A tryptophan sits in a loop at this binding site, offering a broad aromatic face among phenylalanines, prolines, cysteines and arginines. It belongs to our target, the bacterial peptide methionine sulfoxide reductase MsrB, an enzyme that repairs oxidized methionine.

Here is the target: MTEIVAAGPFYPAEESHQNYYRKDPGSYRRYRRGSGRDDFIAKHWGTKKNHKQLKEQLTPIQYEVTQKSGTEPPFQNAYWDNKKPGIYVDLVSGEPLFSTTDQYDAGCGWPSFTRPISTHRLVTHPDNTLGMFRTEVRSKLGDAHLGHVFTEPTGTRFCINSAALRFIPKEDLEKEGYGEYLALFQQDAQ

And here is the 64-residue minibinder we start from: MRRRRRRYRVEARLFPLDEFDSLEMLYMVARYHAKKAGGVYVLYFFDEGGQPYVRIFIIREVEQ

Computed backbone of the complex, before any changes:
Amino acid sequence: MTEIVAAGPFYPAEESHQNYYRKDPGSYRRYRRGSGRDDFIAKHWGTKKNHKQLKEQLTPIQYEVTQKSGTEPPFQNAYWDNKKPGIYVDLVSGEPLFSTTDQYDAGCGWPSFTRPISTHRLVTHPDNTLGMFRTEVRSKLGDAHLGHVFTEPTGTRFCINSAALRFIPKEDLEKEGYGEYLALFQQDAQ
Amino acid sequence: MRRRRRRYRVEARLFPLDEFDSLEMLYMVARYHAKKAGGVYVLYFFDEGGQPYVRIFIIREVEQ
């Protein structure tokens, strides 16, 4: 058993290095120039994100989380204790991201998952904000901040803000156009 | 004739410290679990593999 000691006074966060610097901008630029995708993206998609429209369509917490990389309060968010079977789709794009079959209660106060439905719908980035080294998770098509992923001895844990997600209960999957995901909830014949 | 005995249950939860944007969020989580259990919390901070962690111990009294 680990020794139990009173926490006592506040553990000081290291207030170092709130600034972060793009560590390899030259490498990034070479890749973008060589591929040609950057020109297409900038012309058609990267500059067409309408933050005014998103701010009008999203609640303040949804906007703060998805567009400003904010974090909801623990235990004060929509899905931390959700027990209903279903899937979570990206609030911005509607793409399916997580399933309740991969969800578990990590005790952290946010929805936690062992894996996404499909890794190709997520992108990850180093995140050195707040003097920390974390791995941010974003939705690929929606370009929304979702949360962070942690590598633990027991495996990978995706810690995701509820405000980045829309829950679709299992019974609504077909009528909402997500019927192919009913297969995630199949049980073998008894 | 028996004497009253106090027994305690200790539960622990381990998190990367960096999961919490601030220590205030960590305290919110610790307080939530302590309140739900009807007990107190103790925080143990440690570093492993260059990463900071916190173990939240929840201590509550139980009936014999």

Every structure here is computed, and so is every verdict on whether binding rises, falls or holds; nothing is measured. Each mutation is made in the binder, and each mutant is compared with the parent, meaning the best design so far.

Is the P16L mutant going to bind the target worse? Yes, far worse, by prediction. The parent's Pro16 lies in the first strand and rests against the target's Phe150. With leucine there, the complex can no longer be modelled reliably. Leucine is also hydrophobic, so we might infer that what matters is proline's compact ring, or the way it restrains the backbone just ahead of the contact loop.

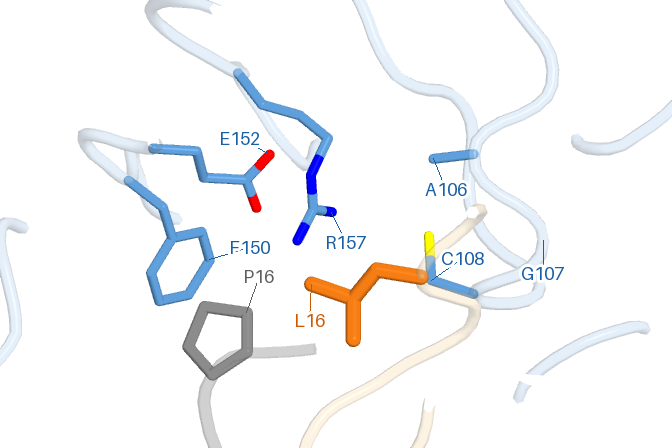
P16L laid onto the parent's pose near the target's Phe150, Glu152 and Arg157, with the old side chain gray, the new one orange and target residues blue. The close-ups each come from a single predicted structure, whose polar contacts are dashed; the text counts only contacts that most of the models share.

Can you tell me whether F20M affects binding? It seems to: predicted binding weakens. The binder's Phe20, in that loop, leans on the target's Trp110, and methionine does too. The binder moves, however, so that its Met25 gains the target's Pro74 while its Glu19 loses the target's Cys159. A flat, rigid ring probably suits the tryptophan better than a flexible chain does.

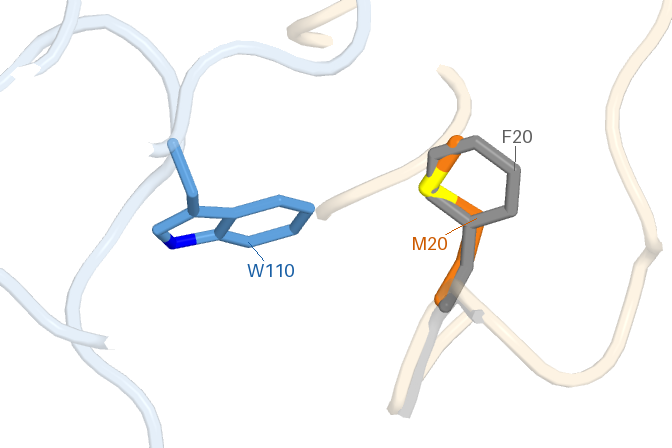
F20M beside the target's Trp110.

Does E19P make this a better or a worse binder? A much worse one, the prediction says. The binder's Glu19 lies along the target's Cys108, Phe150 and Cys159 and forms a salt bridge with its Arg157. The proline mutant has no dependable placement on the target. Proline removes the charge, shortens the reach and constrains the loop, and any of these could be responsible.

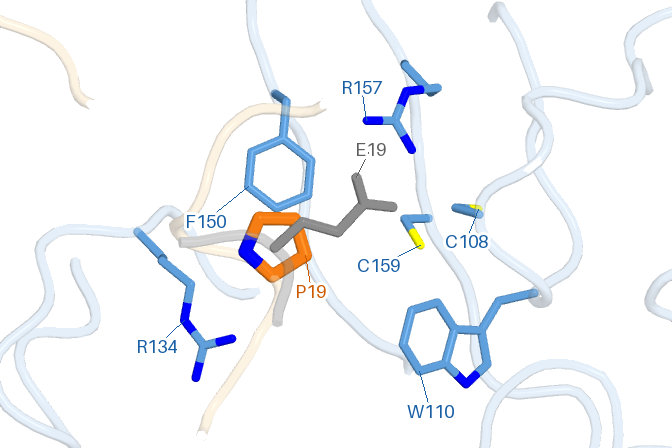
E19P laid onto the parent's pose, with the target's Cys108, Phe150, Arg157 and Cys159.

D18Q would impair recognition of the target: true or false? True, and the expected loss is severe. Asp18, in the same binder loop, touches the target's Met132 and Arg134, and its backbone hydrogen-bonds to that arginine. With glutamine, no convincing complex emerges. The longer side chain may fit this turn poorly, although the parent's contacts alone cannot settle the cause.

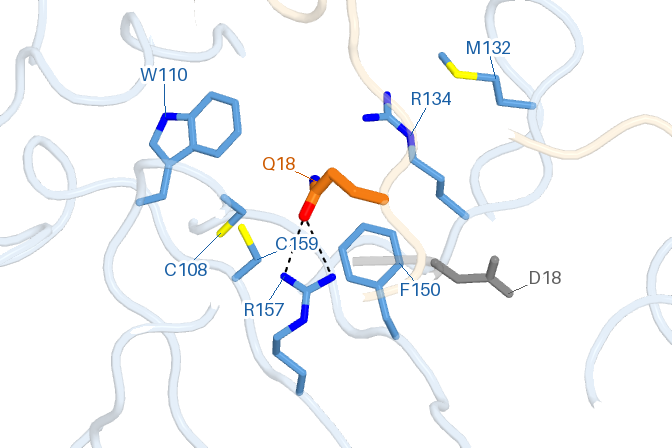
D18Q near the target's Met132 and Arg134.

Would you say V29L damages binding? It does; computed binding suffers greatly. Val29, on the binder's helix, nestles against the target's Pro74 and Phe75. Leucine keeps the hydrophobic character and adds just one carbon, yet the binder's position becomes uncertain. That suggests a tight space with little room for a longer side chain.

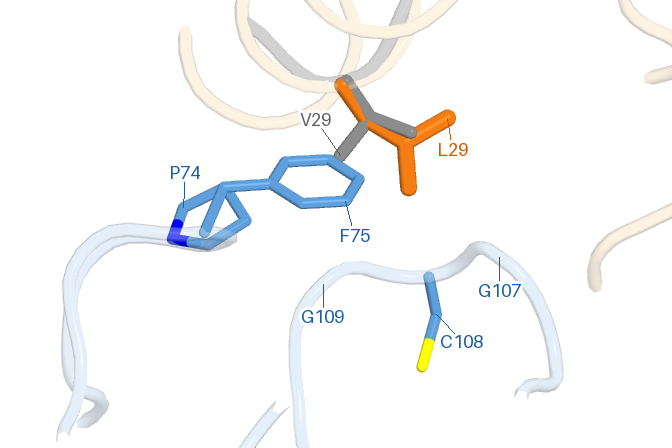
V29L laid onto the parent's pose by the target's Pro74 and Phe75.

Will the H33R mutant bind less well? Yes, it is predicted to. One helical turn further along, the binder's His33 touches the target's Phe75 and Gly107 and hydrogen-bonds to the Gly107 backbone. Arginine keeps the hydrogen bond but gives up the packing against both residues, and the binder shifts. The histidine ring apparently supplies a close fit as well as a polar group.

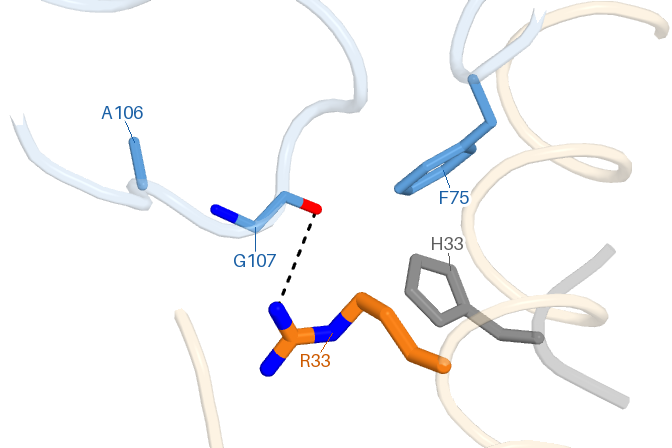
H33R with the target's Phe75, Ala106 and Gly107.

Does L43Y affect how the binder holds the target? It doesn't appear to; the prediction is about the same. Leu43, in the binder's second strand, touches the target's Ala7, whereas tyrosine finds no lasting partner. The binder also resettles, and its His33 loses the target's Phe75. Since these losses carry no evident cost, the Ala7 contact looks dispensable. We keep the parent.

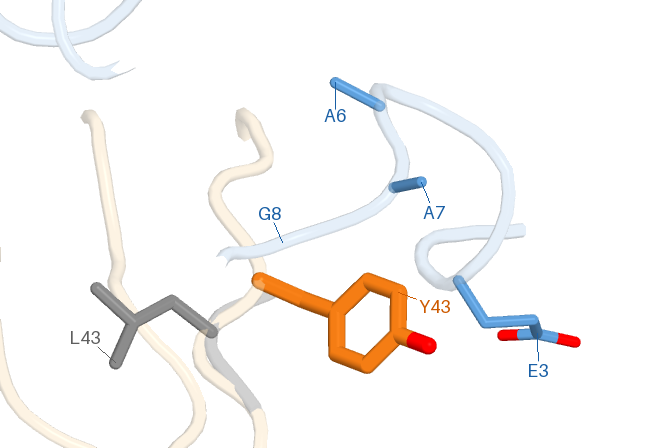
L43Y near the target's Ala6 and Ala7, with the old binder laid onto the new pose.

Could I trouble you to judge whether R55D gives a better or a worse binder? A worse one, as modelled. Position 55 is in the binder's third strand, and neither arginine nor aspartate there holds on to the target. Still, the binder moves and its Glu19 loses the target's Cys159. The charge reversal may act through the binder's own fold, but the contacts give no direct explanation.

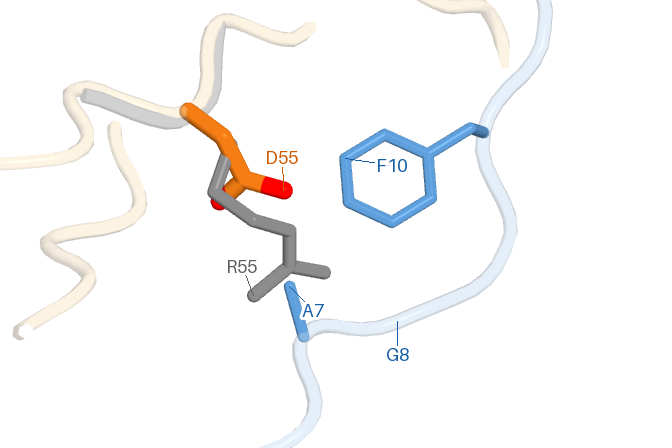
R55D with the target's Ala7, Gly8 and Phe10, the old binder laid onto the new pose.

Is it true that D21Q would impair recognition? It is; predicted recognition falls sharply. The binder's loop residue Asp21 hydrogen-bonds to the target's Thr71, sits against Thr71 and Leu130, and forms a salt bridge with Arg134. The glutamine mutant cannot be placed with any assurance. Glutamine can make hydrogen bonds, but it is neutral and longer, which probably suits neither the arginine nor the spacing.

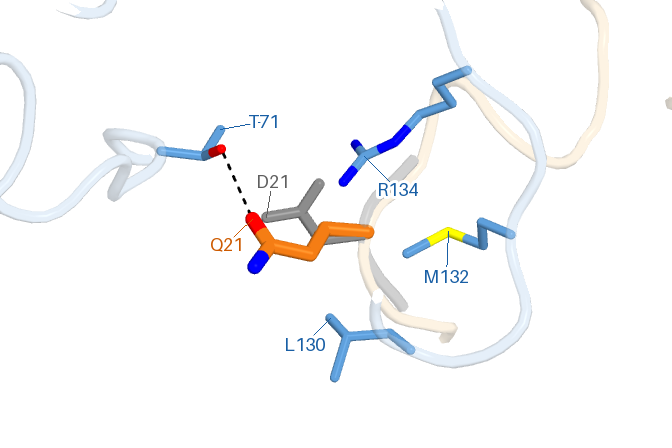
D21Q among the target's Thr71, Leu130, Met132 and Arg134.

Does L23M damage binding? It doesn't; computed binding is stable. Position 23 lies in the binder's helix and has no persistent contact with the target as leucine or as methionine. The binder adjusts its position, but exchanging one similarly sized hydrophobic side chain for another brings no apparent advantage, so the parent stays.

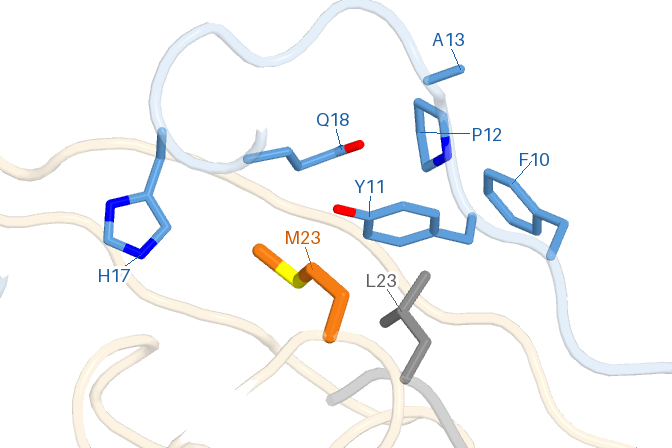
L23M with the target's Phe10, Tyr11, Pro12 and His17.

Is the V29K mutant going to bind worse? Yes, the prediction is far worse. We are back at the helix position where the binder's valine meets the target's Pro74 and Phe75, and lysine yields no trustworthy complex. It brings a charge to a nonpolar patch and, like leucine, reaches further than valine. Excess length is the simplest explanation that covers both mutants.

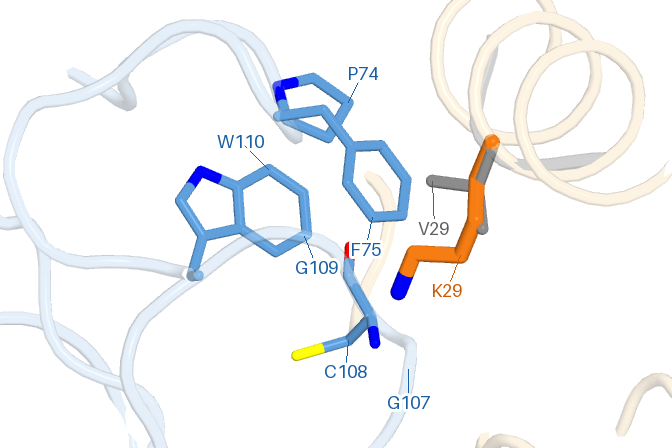
V29K laid onto the parent's pose near the target's Pro74, Phe75 and Trp110.

What about H33Q: does it affect binding? It seems to, and modelled binding weakens. Like arginine, glutamine preserves the hydrogen bond to the target's Gly107 backbone while losing histidine's packing against Phe75 and Gly107. In the shifted complex, the binder's Tyr27 and Phe45 reach the target's Tyr21, and the binder's Val42 reaches the target's Tyr20, without making up the difference. Both substitutions point to the value of the ring.

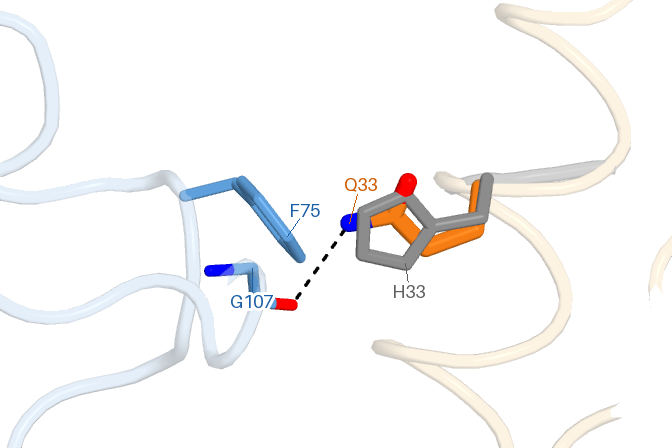
H33Q beside the target's Phe75 and Gly107, with the old binder laid onto the new pose.

Does R13Q give us a better binder or a worse one? Neither; it is predicted to stay comparable. Arg13, in the binder's first strand, only grazes the target's Ala106 and Gly107, and glutamine does the same despite some movement of the binder. Those target residues offer no charged partner, which may be why the positive charge is not missed. The parent is retained.

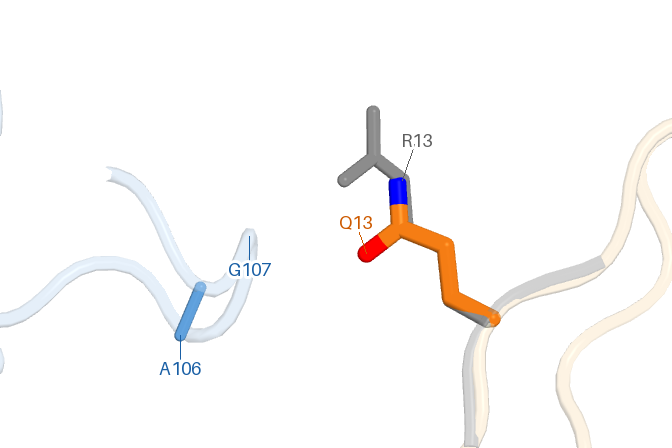
R13Q near the target's Ala106 and Gly107.

Suppose I claim that D21S would impair recognition; is that true? True, according to the prediction. Serine hydrogen-bonds to the target's Thr71 and Arg134, but lacks aspartate's salt bridge and its packing against Thr71 and Leu130. As the binder moves, its Asp18 gains a hydrogen bond to the target's Phe133 backbone, its Met25 gains the target's Pro74, and its His33 loses the target's Phe75. Serine costs less than glutamine did, so position 21 seems to want a short side chain, ideally a negatively charged one.

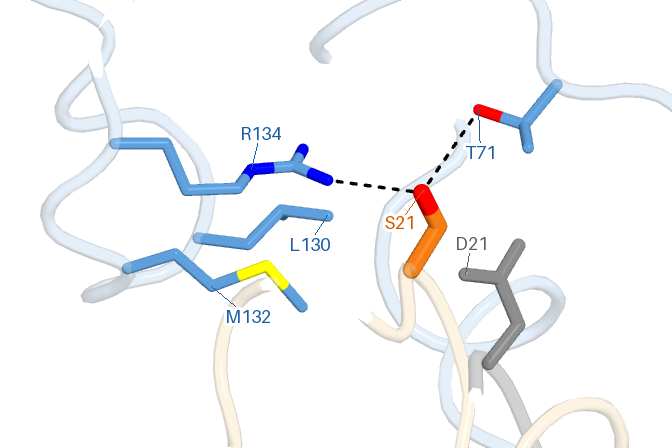
D21S among the target's Thr71, Leu130, Met132 and Arg134.

Can you assess whether Y32H damages binding? It doesn't; predicted binding improves. Tyr32, on the binder's helix, lies against the target's Phe75. Histidine keeps that contact and, with the binder repositioned, also meets the target's Trp80. The smaller ring plausibly fits better beside these aromatic residues. This mutant becomes the parent.

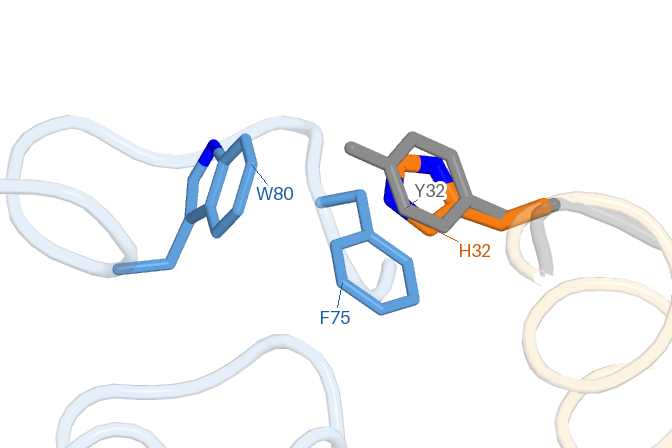
Y32H with the target's Phe75 and Trp80, the old binder laid onto the new pose.

Will the R7P mutant bind worse than this parent? Yes, that is the expectation. Position 7 is in a loop near the start of the binder, where neither residue engages the target. The binder nevertheless shifts, and its Asp21 loses its packing against the target's Thr71. Proline may disturb the backbone leading into the first strand, but the contacts leave the cause open.

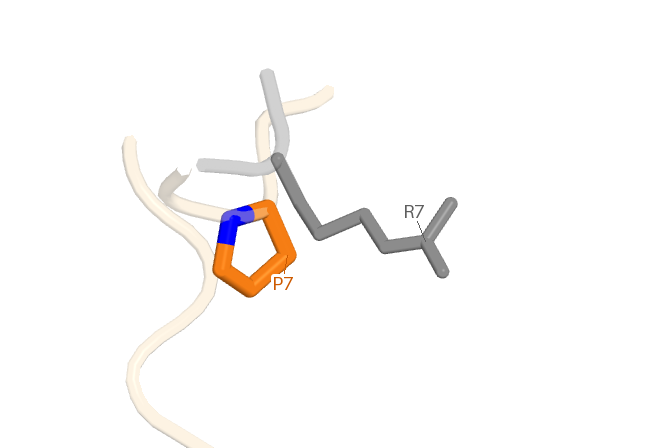
R7P, with the old binder laid onto the new pose and no target residue close enough to draw.

Can you tell me whether E48H affects binding? It seems to: computed binding improves. Position 48, in the binder's second strand, makes no sustained target contact before or after. The binder settles differently, and its Asp18 gains a hydrogen bond to the target's Phe133 backbone. That bond also appeared in the weaker D21S mutant, so it guarantees nothing, and the benefit here is presumably indirect. The new parent carries Y32H and E48H.

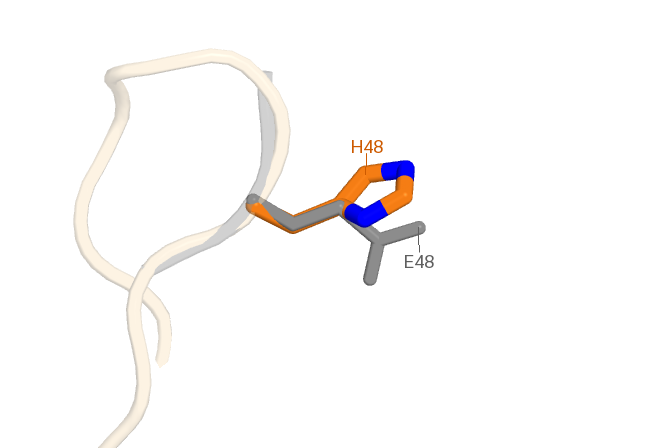
E48H, with the old binder laid onto the new pose and no target residue within drawing range.

Does D18P turn this into a better or a worse binder? A better one, by prediction. Proline keeps aspartate's contacts with the target's Met132 and Arg134, including the hydrogen bond from the binder's backbone to Arg134, but gives up the bond to Phe133. The binder shifts so that its Leu17 and Pro52 also meet the target's Met132, while its Asp21 leaves the target's Leu130. So a negative charge is unnecessary at position 18. Recalling glutamine, tried in an earlier parent, we can infer that a compact residue suits this turn, and that proline may help hold its shape. The mutation is kept.

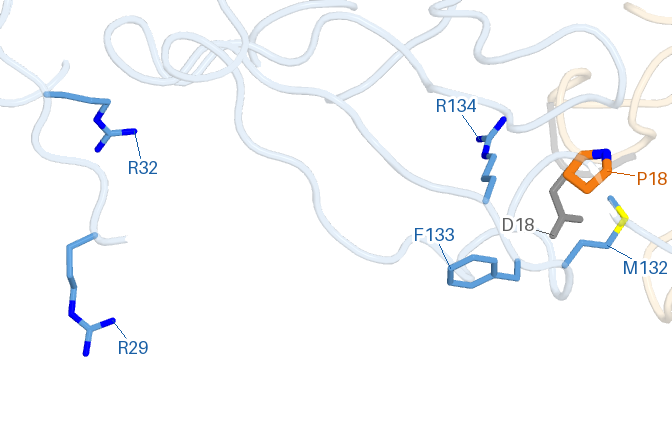
D18P with the target's Met132, Phe133 and Arg134.

The best design overall therefore combines Y32H, E48H and D18P. It is predicted to bind far better than the starting design, and its interface is modelled with confidence.

Its sequence is: MRRRRRRYRVEARLFPLPEFDSLEMLYMVARHHAKKAGGVYVLYFFDHGGQPYVRIFIIREVEQ

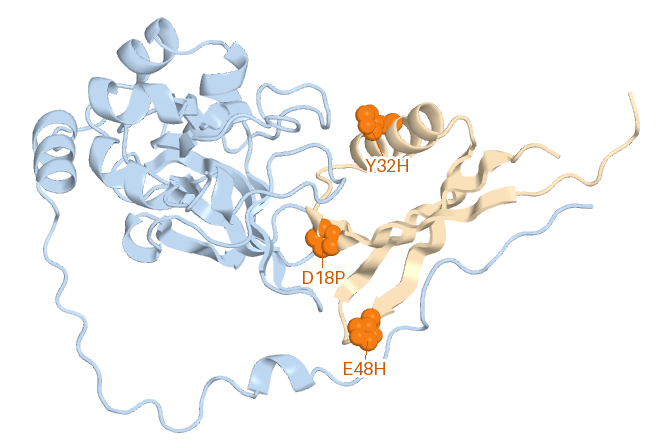
The whole final complex, with the target pale blue, the binder pale orange and the side chains that differ from the start as orange spheres.

So what does this target want from a binder? The predictions favor a precisely shaped stretch from binder position 15 to 21. Phe15 covers the target's Gly107 and Cys108, and Pro16 meets its Phe150. A compact Pro18 joins the binder's Leu17 and Pro52 around the target's Met132. An aromatic ring at position 20 suits the target's Trp110, and acidic side chains at 19 and 21 pair with its Arg157 and Arg134, respectively.

Along the binder's helix, Met25 lies against the target's Thr71 and Trp110, and Met28 against its Pro74, though neither methionine is tested by mutation. The predictions favor a small hydrophobic valine at 29, against the target's Pro74 and Phe75, and histidines at 32 and 33 beside Phe75, the latter also bonding to the target's Gly107 backbone. Histidine is preferred at 48 too, for reasons that remain unclear. The starting contacts from the binder's Val42 and Leu43, and His32's contact with the target's Trp80, are absent from the final model.

The predictions argue against longer side chains at binder positions 18, 21 and 29, against losing the rings at 16, 20 and 33, and against removing the acids at 19 and 21. Proline is favored at 16 and 18 but disfavored at 7 and 19, and reversing the charge at 55 carries a predicted cost even though that residue has no regular contact with the target.